Q: What surface of the target does this minibinder cover?

A: It covers a strongly basic patch on the C2 domain of rat synaptotagmin-like protein 5, where lysines, arginines and a few aromatic side chains project from strands and loops.

Q: The target sequence is: VTGEILLHISYCYKTGGLYIFVKNCRNLAIGDEKKQRTDAYVKSYLLPDKTRNNKRKTKIRTGTNPEFNETLKYTISHTQLETRTLQLSVWHYDRFGRNSFLGEVEIAFDSWNFENPCDEWF

The starting binder is: SFILEIAKYLIKNPAKSKKEYLEIHDNISDMADENKDLSSEEKEQYYELSRFININADNSSEIVKYLKELYKKLA

Backbone model:
């Protein structure tokens, strides 16, 4: 699986807000070989919780270098967050629900430094 | 309705694994959650299909059988 995703991750201690700003992806694979196109979206879980309430998704963007500029938000205490792993997966959308996997990133928060957030490629 | 198109597609193109069926059920549930043009009855049809696929994700033949019955019922 090829491709990269540009993220900005921040946390607000006052509100318990974890903010995952999903900027864009680059070099994604083709999802629909017949049409030679990719209709990408990013799906998020804060593992180990895989329930539907813990799922977040971006809107769908066309292209192998899609630009999302969307923030996905969780509310969670800092103590609980330190035990969690952010899983971001990138999918090609299929109108019948048979979406194709394009890539995945996992970010463990057990030693993550939230003090100086910056844009990072993953 | 579009749920009939989903059923027809999955009858012709069954998933290859339990993992794929679990993704499909989740995506069908998202369709119901996200489409505000659906009536309550239509949403329930999506949720019912999603739940059946989830429960029977390891039994493709049972899912295909269910989809055929659903297609007959709604067509």
């Amino acid at each position: 699986v090829t491709g990269e995703i540009l993220l900005h991750i921040s946390y607000c201690y006052k509100t318990g807000g974890l903010y995952i700003f999903v900027k864009n992806c680059r070099n994604l694979a083709i999802g629909d070989e017949k049409k030679q196109r990719t209709d990408a979206y990013v799906k998020s879980y804060l593992l180990p919780d895989k329930t539907r309430n813990n799922k977040r998704k971006t809107k769908i963007r066309t292209g192998t270098n899609p630009e999302f500029n969307e923030t996905l938000k969780y509310t969670i205490s800092h103590t609980q967050l330190e035990t969690r792993t952010l899983q971001l997966s990138v999918w090609h959308y299929d109108r019948f629900g048979r979406n194709s996997f394009l890539g995945e990133v996992e970010i463990a928060f057990d030693s993550w430094n939230f003090e100086n957030p910056c844009d990072e490629w993953f | 309705s579009f749920i009939l198109e989903i059923a027809k597609y999955l009858i012709k193109n069954p998933a290859k694994s339990k993992k794929e069926y679990l993704e499909i059920h989740d995506n069908i549930s998202d369709m119901a959650d996200e489409n505000k043009d659906l009536s309550s009855e239509e949403k329930e049809q999506y949720y019912e299909l999603s739940r059946f696929i989830n429960i029977n994700a390891d039994n493709s033949s049972e899912i295909v059988k269910y989809l055929k019955e659903l297609y007959k019922k709604l067509a």

How do they meet?

A: The binder's first helix and the loop after it lie against target residues R95, F96 and R98, while its second helix points acidic side chains at target K43, R52, K55 and K57. All structures and effects here are computed, and none has been confirmed by experiment. Each design is compared with the reference, the best one so far.

Q: The first design carries E5Q and I24R. What do those binder residues touch?

A: E5 forms a salt bridge with target R95, and I24 rests against target R98. The predicted effect is strongly negative, and the binder has no reliable placement. Removing an acid and adding an arginine probably both suit this basic surface poorly.

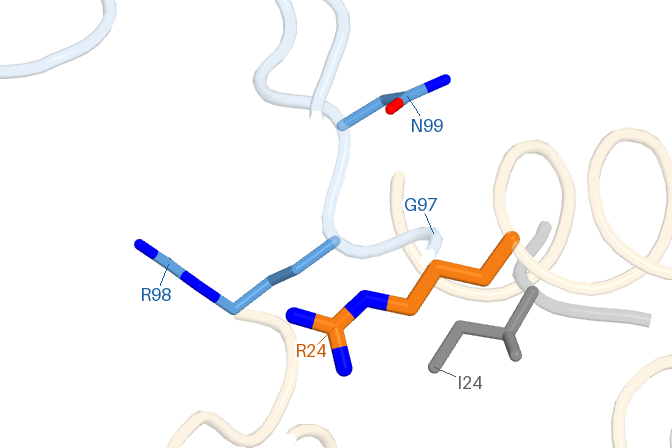
I24R near target G97, R98 and N99, with the old side chain gray, the new one orange and target residues blue. In every panel, a dashed line is a polar contact in that particular model; the text counts only contacts that most of the models share.

Q: What about D26Y with D30N?

A: In the second helix, D26 pairs with target R52 and K55 and makes a backbone hydrogen bond with R52, while D30 pairs with R52, K55 and K57. This design is far inferior by the score, with no dependable pose. Neutral replacements likely leave that positive cluster poorly compensated.

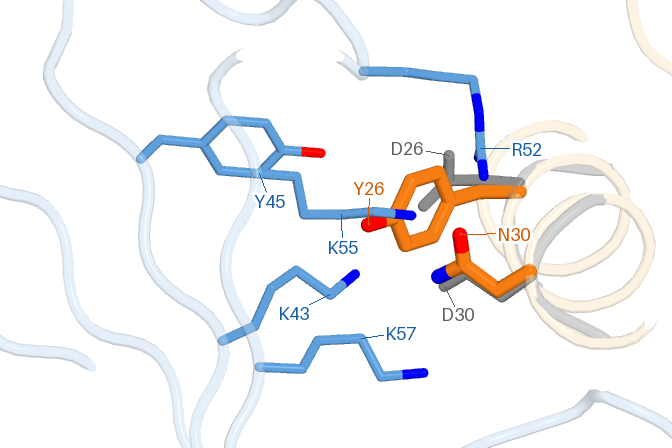
D26Y and D30N laid onto the reference pose, near target R52, K55 and K57.

Q: And N27F with S29Q?

A: N27 lies against target G97 and hydrogen-bonds to its backbone; S29 only grazes target R52. The pair has a large negative predicted effect and leaves the pose uncertain. Phenylalanine cannot make that hydrogen bond and may crowd the loop.

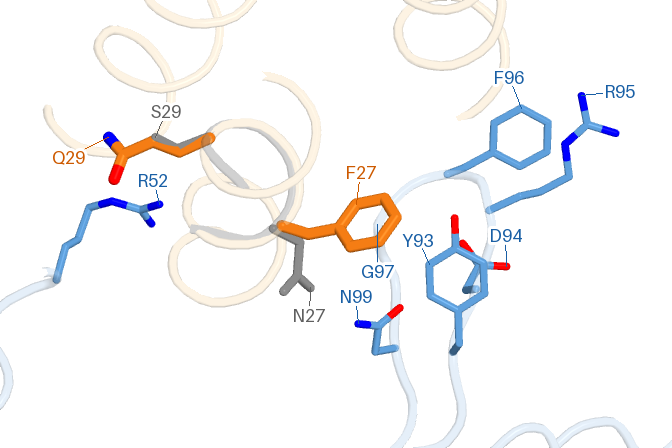
N27F and S29Q laid onto the reference pose, near target R52, F96 and G97.

Q: How do D26E and M31I fare?

A: D26 holds target R52 and K55, and M31 leans on target F96. By the score the result is much inferior, without a trustworthy complex. The charge is preserved, so the longer acid or the branched isoleucine may fit badly.

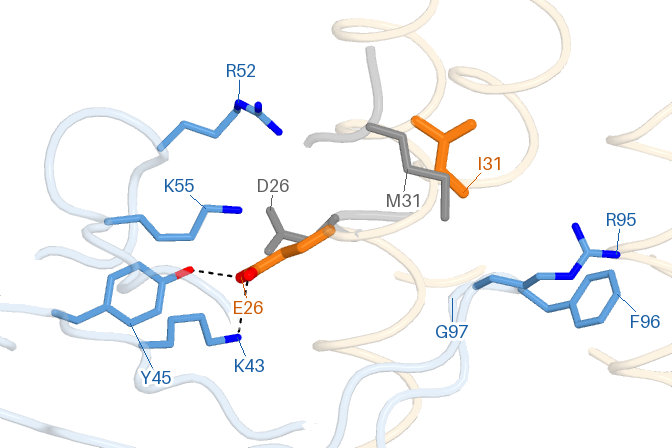
D26E and M31I with target R52, K55 and F96.

Q: Suppose D26E comes with E23Q.

A: Besides D26's salt bridges, this involves E23, which pairs with target K43 and touches W91. The predicted effect is sharply negative, and no pose is convincing. The shared D26E is a suspect, though losing E23's charge could also matter.

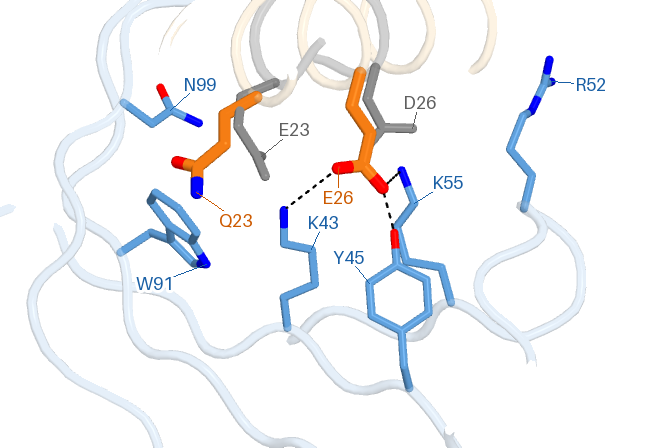
D26E and E23Q with target K43, R52, K55 and W91.

Q: What happens with E5Y and D26L?

A: E5 pairs with target R95, and D26 with R52 and K55. The design is inferior by a wide margin, and its placement is unresolved. Neither tyrosine nor leucine can form a salt bridge, which plausibly weakens both helices' predicted hold.

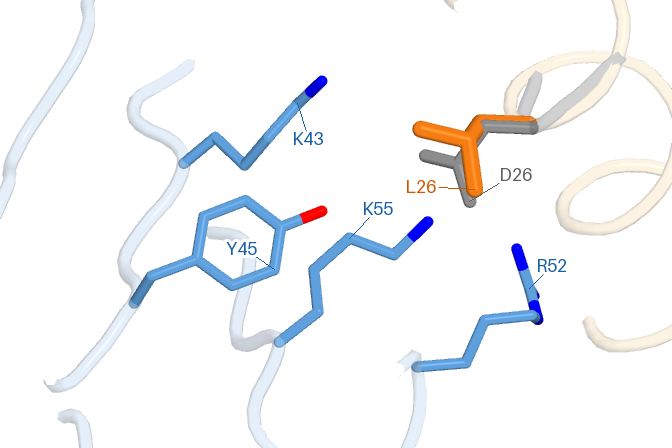
D26L laid onto the reference pose, near target K43, R52 and K55.

Q: And Y9R with A15W?

A: Y9, in the first helix, sits against target F96 and R98, while A15, in the loop, brushes R98. The score puts this design far below the reference, with no credible pose. Arginine may be repelled by R98, and tryptophan may be too bulky.

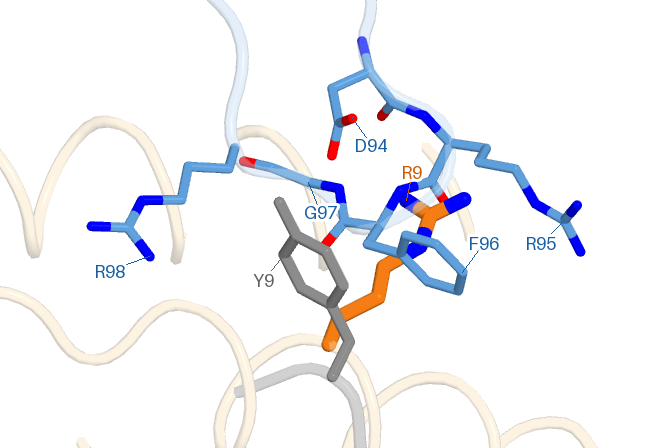
Y9R laid onto the reference pose, near target R95, F96 and R98.

Q: What do F2H and D33E do?

A: F2 rests on target R95 and F96, and D33 pairs with target R52. The predicted effect is positive, so this becomes the reference. H2 hydrogen-bonds to the R95 backbone, and E33 keeps the salt bridge. Binder I6 gains contact with F96 as M31 loses it. A ring that can hydrogen-bond may suit this loop, though the mutations are not tested separately.

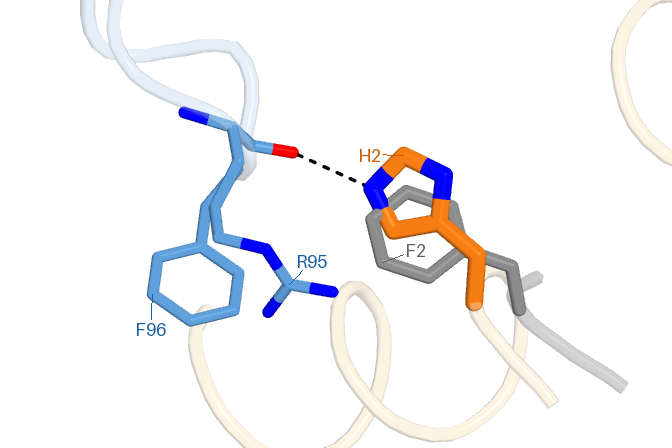
F2H beside target R95 and F96.

Q: On that reference, what about A15S and E34N?

A: A15 skims target R98, and E34 forms a salt bridge with target K57. This design is inferior by the score. S15 still skims R98, and N34 hardly reaches K57. The lost charge pair is the likely cost, despite added contacts of binder E20 with R98 and M31 with F96.

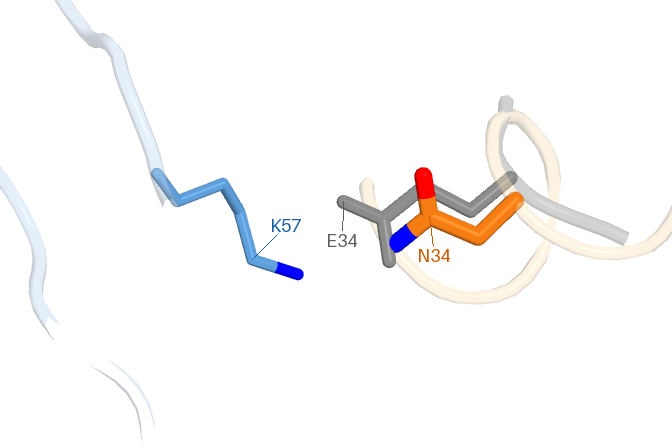
E34N beside target K57.

Q: And L10Y with E34D?

A: L10 lies against target R98, and E34 pairs with K57. The score finds this design superior, and both mutations carry forward. Y10 contacts target F96 and R98 and hydrogen-bonds to their backbones, while D34 retains the salt bridge. Binder Y9 gains a hydrogen bond to R98, H2 settles against R95 and D30 against K57, although I24 leaves R98. Tyrosine's ring and hydroxyl seem well matched to the loop, but D34 may contribute.

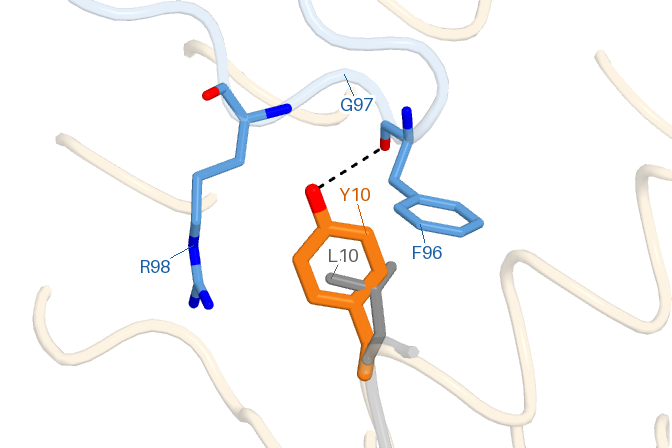
L10Y with target F96, G97 and R98.

Q: How does P14L with E23Q compare?

A: P14 makes a backbone hydrogen bond with target R98, and E23 now only grazes W91. The predicted effect is heavily negative, and the pose becomes unreliable. Proline may shape the binder's loop for R98, and E23's charge could matter even without close contact.

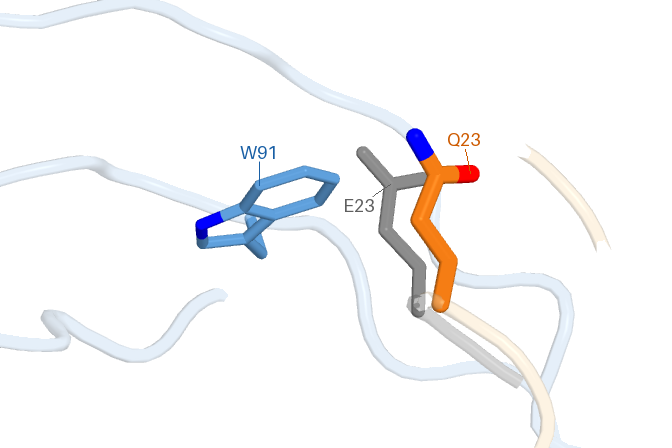
E23Q laid onto the reference pose, near target W91.

Q: What about E5A and D30G?

A: E5 pairs with target R95, and D30 with R52, K55 and K57. The design ranks as far inferior. A5 and G30 make only glancing contacts, and D26 loses its backbone hydrogen bond with R52. New hydrogen bonds from binder N27 to target N99 and S29 to R52 apparently cannot replace the salt bridges. Glycine may also loosen the helix.

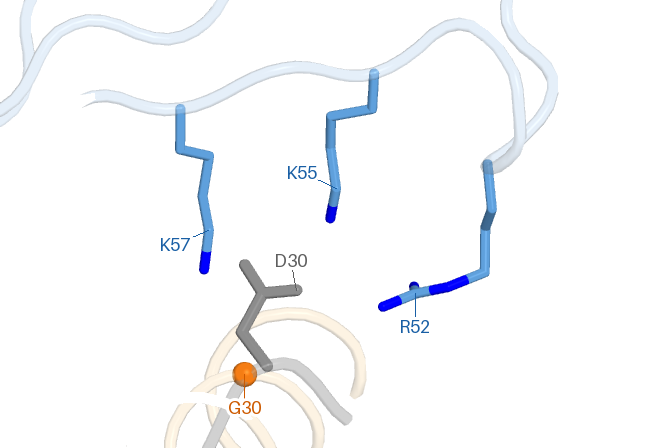
D30G with target R52, K55 and K57.

Q: And I24N with M31L?

A: I24 lightly touches target G97, and M31 is back against F96 in this reference. A large negative effect is predicted. N24 remains peripheral and L31 contacts target Y93, R95 and F96, but binder Y10 and P14 lose their hydrogen bonds with R98. The extra packing may come at the expense of the loop's alignment.

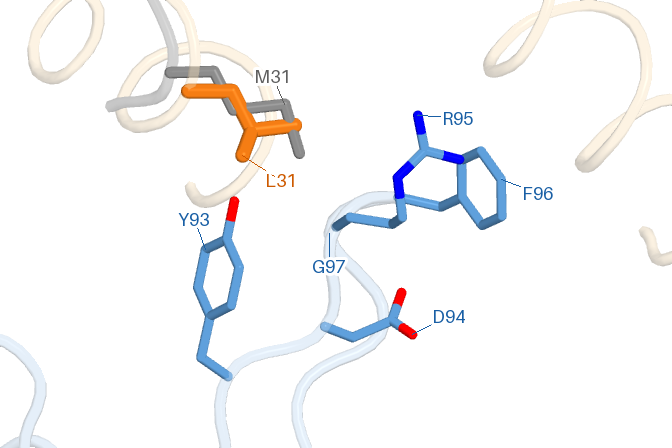
M31L with target Y93, R95 and F96.

Q: What follows from E5Y with E33K?

A: E5 and E33 form salt bridges with target R95 and R52, respectively. By the score, this design is greatly inferior. Y5 just brushes F96, and K33 finds no stable partner. Both charge pairs disappear, and lysine probably adds repulsion.

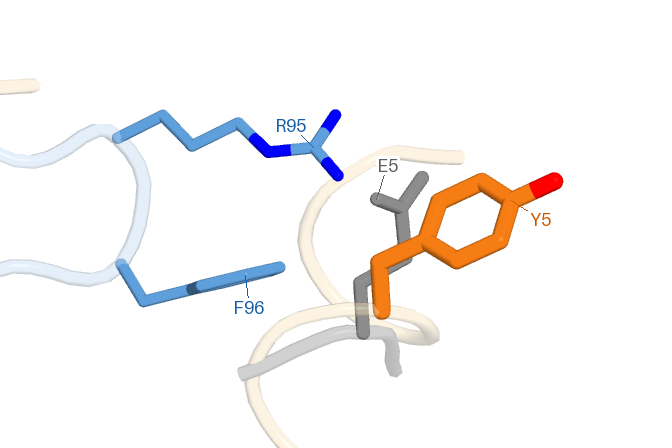
E5Y beside target R95 and F96.

Q: And N13D with A75Q?

A: N13, in the binder's loop, makes a backbone hydrogen bond with target R98, while the terminal A75 has no lasting target contact. The predicted effect is positive, making this the reference. D13 keeps the hydrogen bond and adds a salt bridge to R98. Since Q75 also lacks steady contact, the new charge pair is the likelier explanation, though it is not isolated.

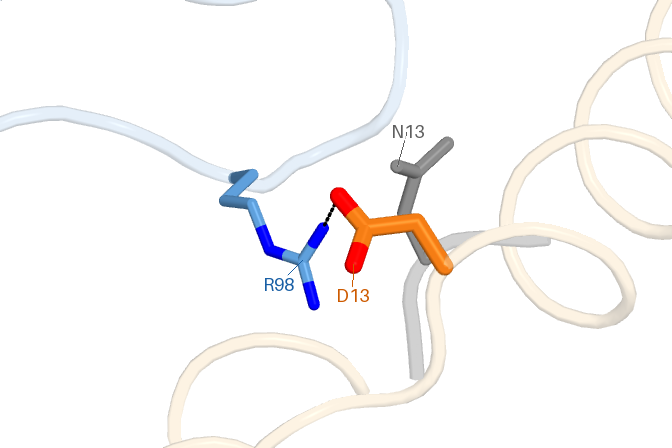
N13D beside target R98.

Q: What about A15L and D34E?

A: A15 has slight contact with target R98, and D34 pairs with K57. The result is inferior by the score. E34 keeps the salt bridge, and L15 and binder I24 press against R98, but Y10 loses its hydrogen bond and packing there, and H2 leaves F96. Leucine may displace a more useful contact, although the longer acid could share responsibility.

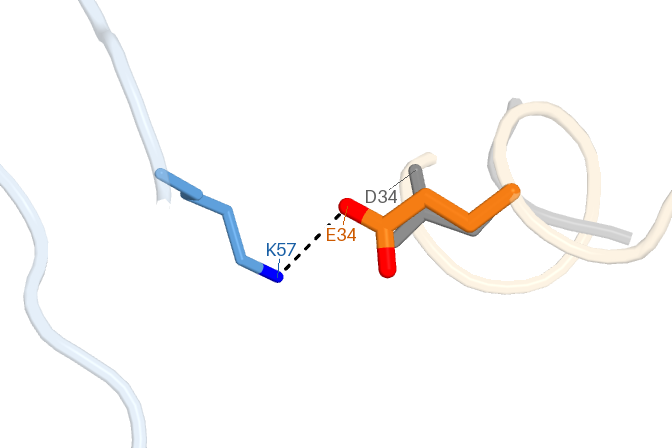
D34E beside target K57.

Q: Which design is best overall?

A: The one carrying F2H, L10Y, N13D, D33E, E34D and A75Q is far superior to the start by the score, with a confidently predicted interface. Its sequence is: SHILEIAKYYIKDPAKSKKEYLEIHDNISDMAEDNKDLSSEEKEQYYELSRFININADNSSEIVKYLKELYKKLQ

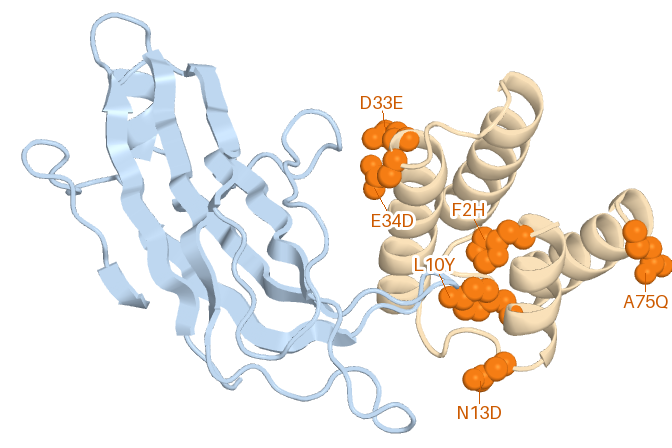
The final complex, with the target pale blue, the binder pale orange and side chains that differ from the start as orange spheres.

Q: What does this target want from a binder?

A: The predictions favor acids at binder positions 26, 30, 33 and 34, facing target R52, K55 and K57, with aspartate preferred at 26 and possibly 34. They also favor E5 opposite R95, and D13 and E20 opposite R98. Along the target loop from R95 to R98, they favor rings that can hydrogen-bond, namely H2, Y9 and Y10, supported by hydrogen bonds from P14 and N27 and packing from M31.

Because the mutations come in pairs, each individual preference is an inference. The patterns to avoid are removing interface acids, adding positive charge, enlarging A15, and gaining hydrophobic contact at the cost of hydrogen bonds with R98.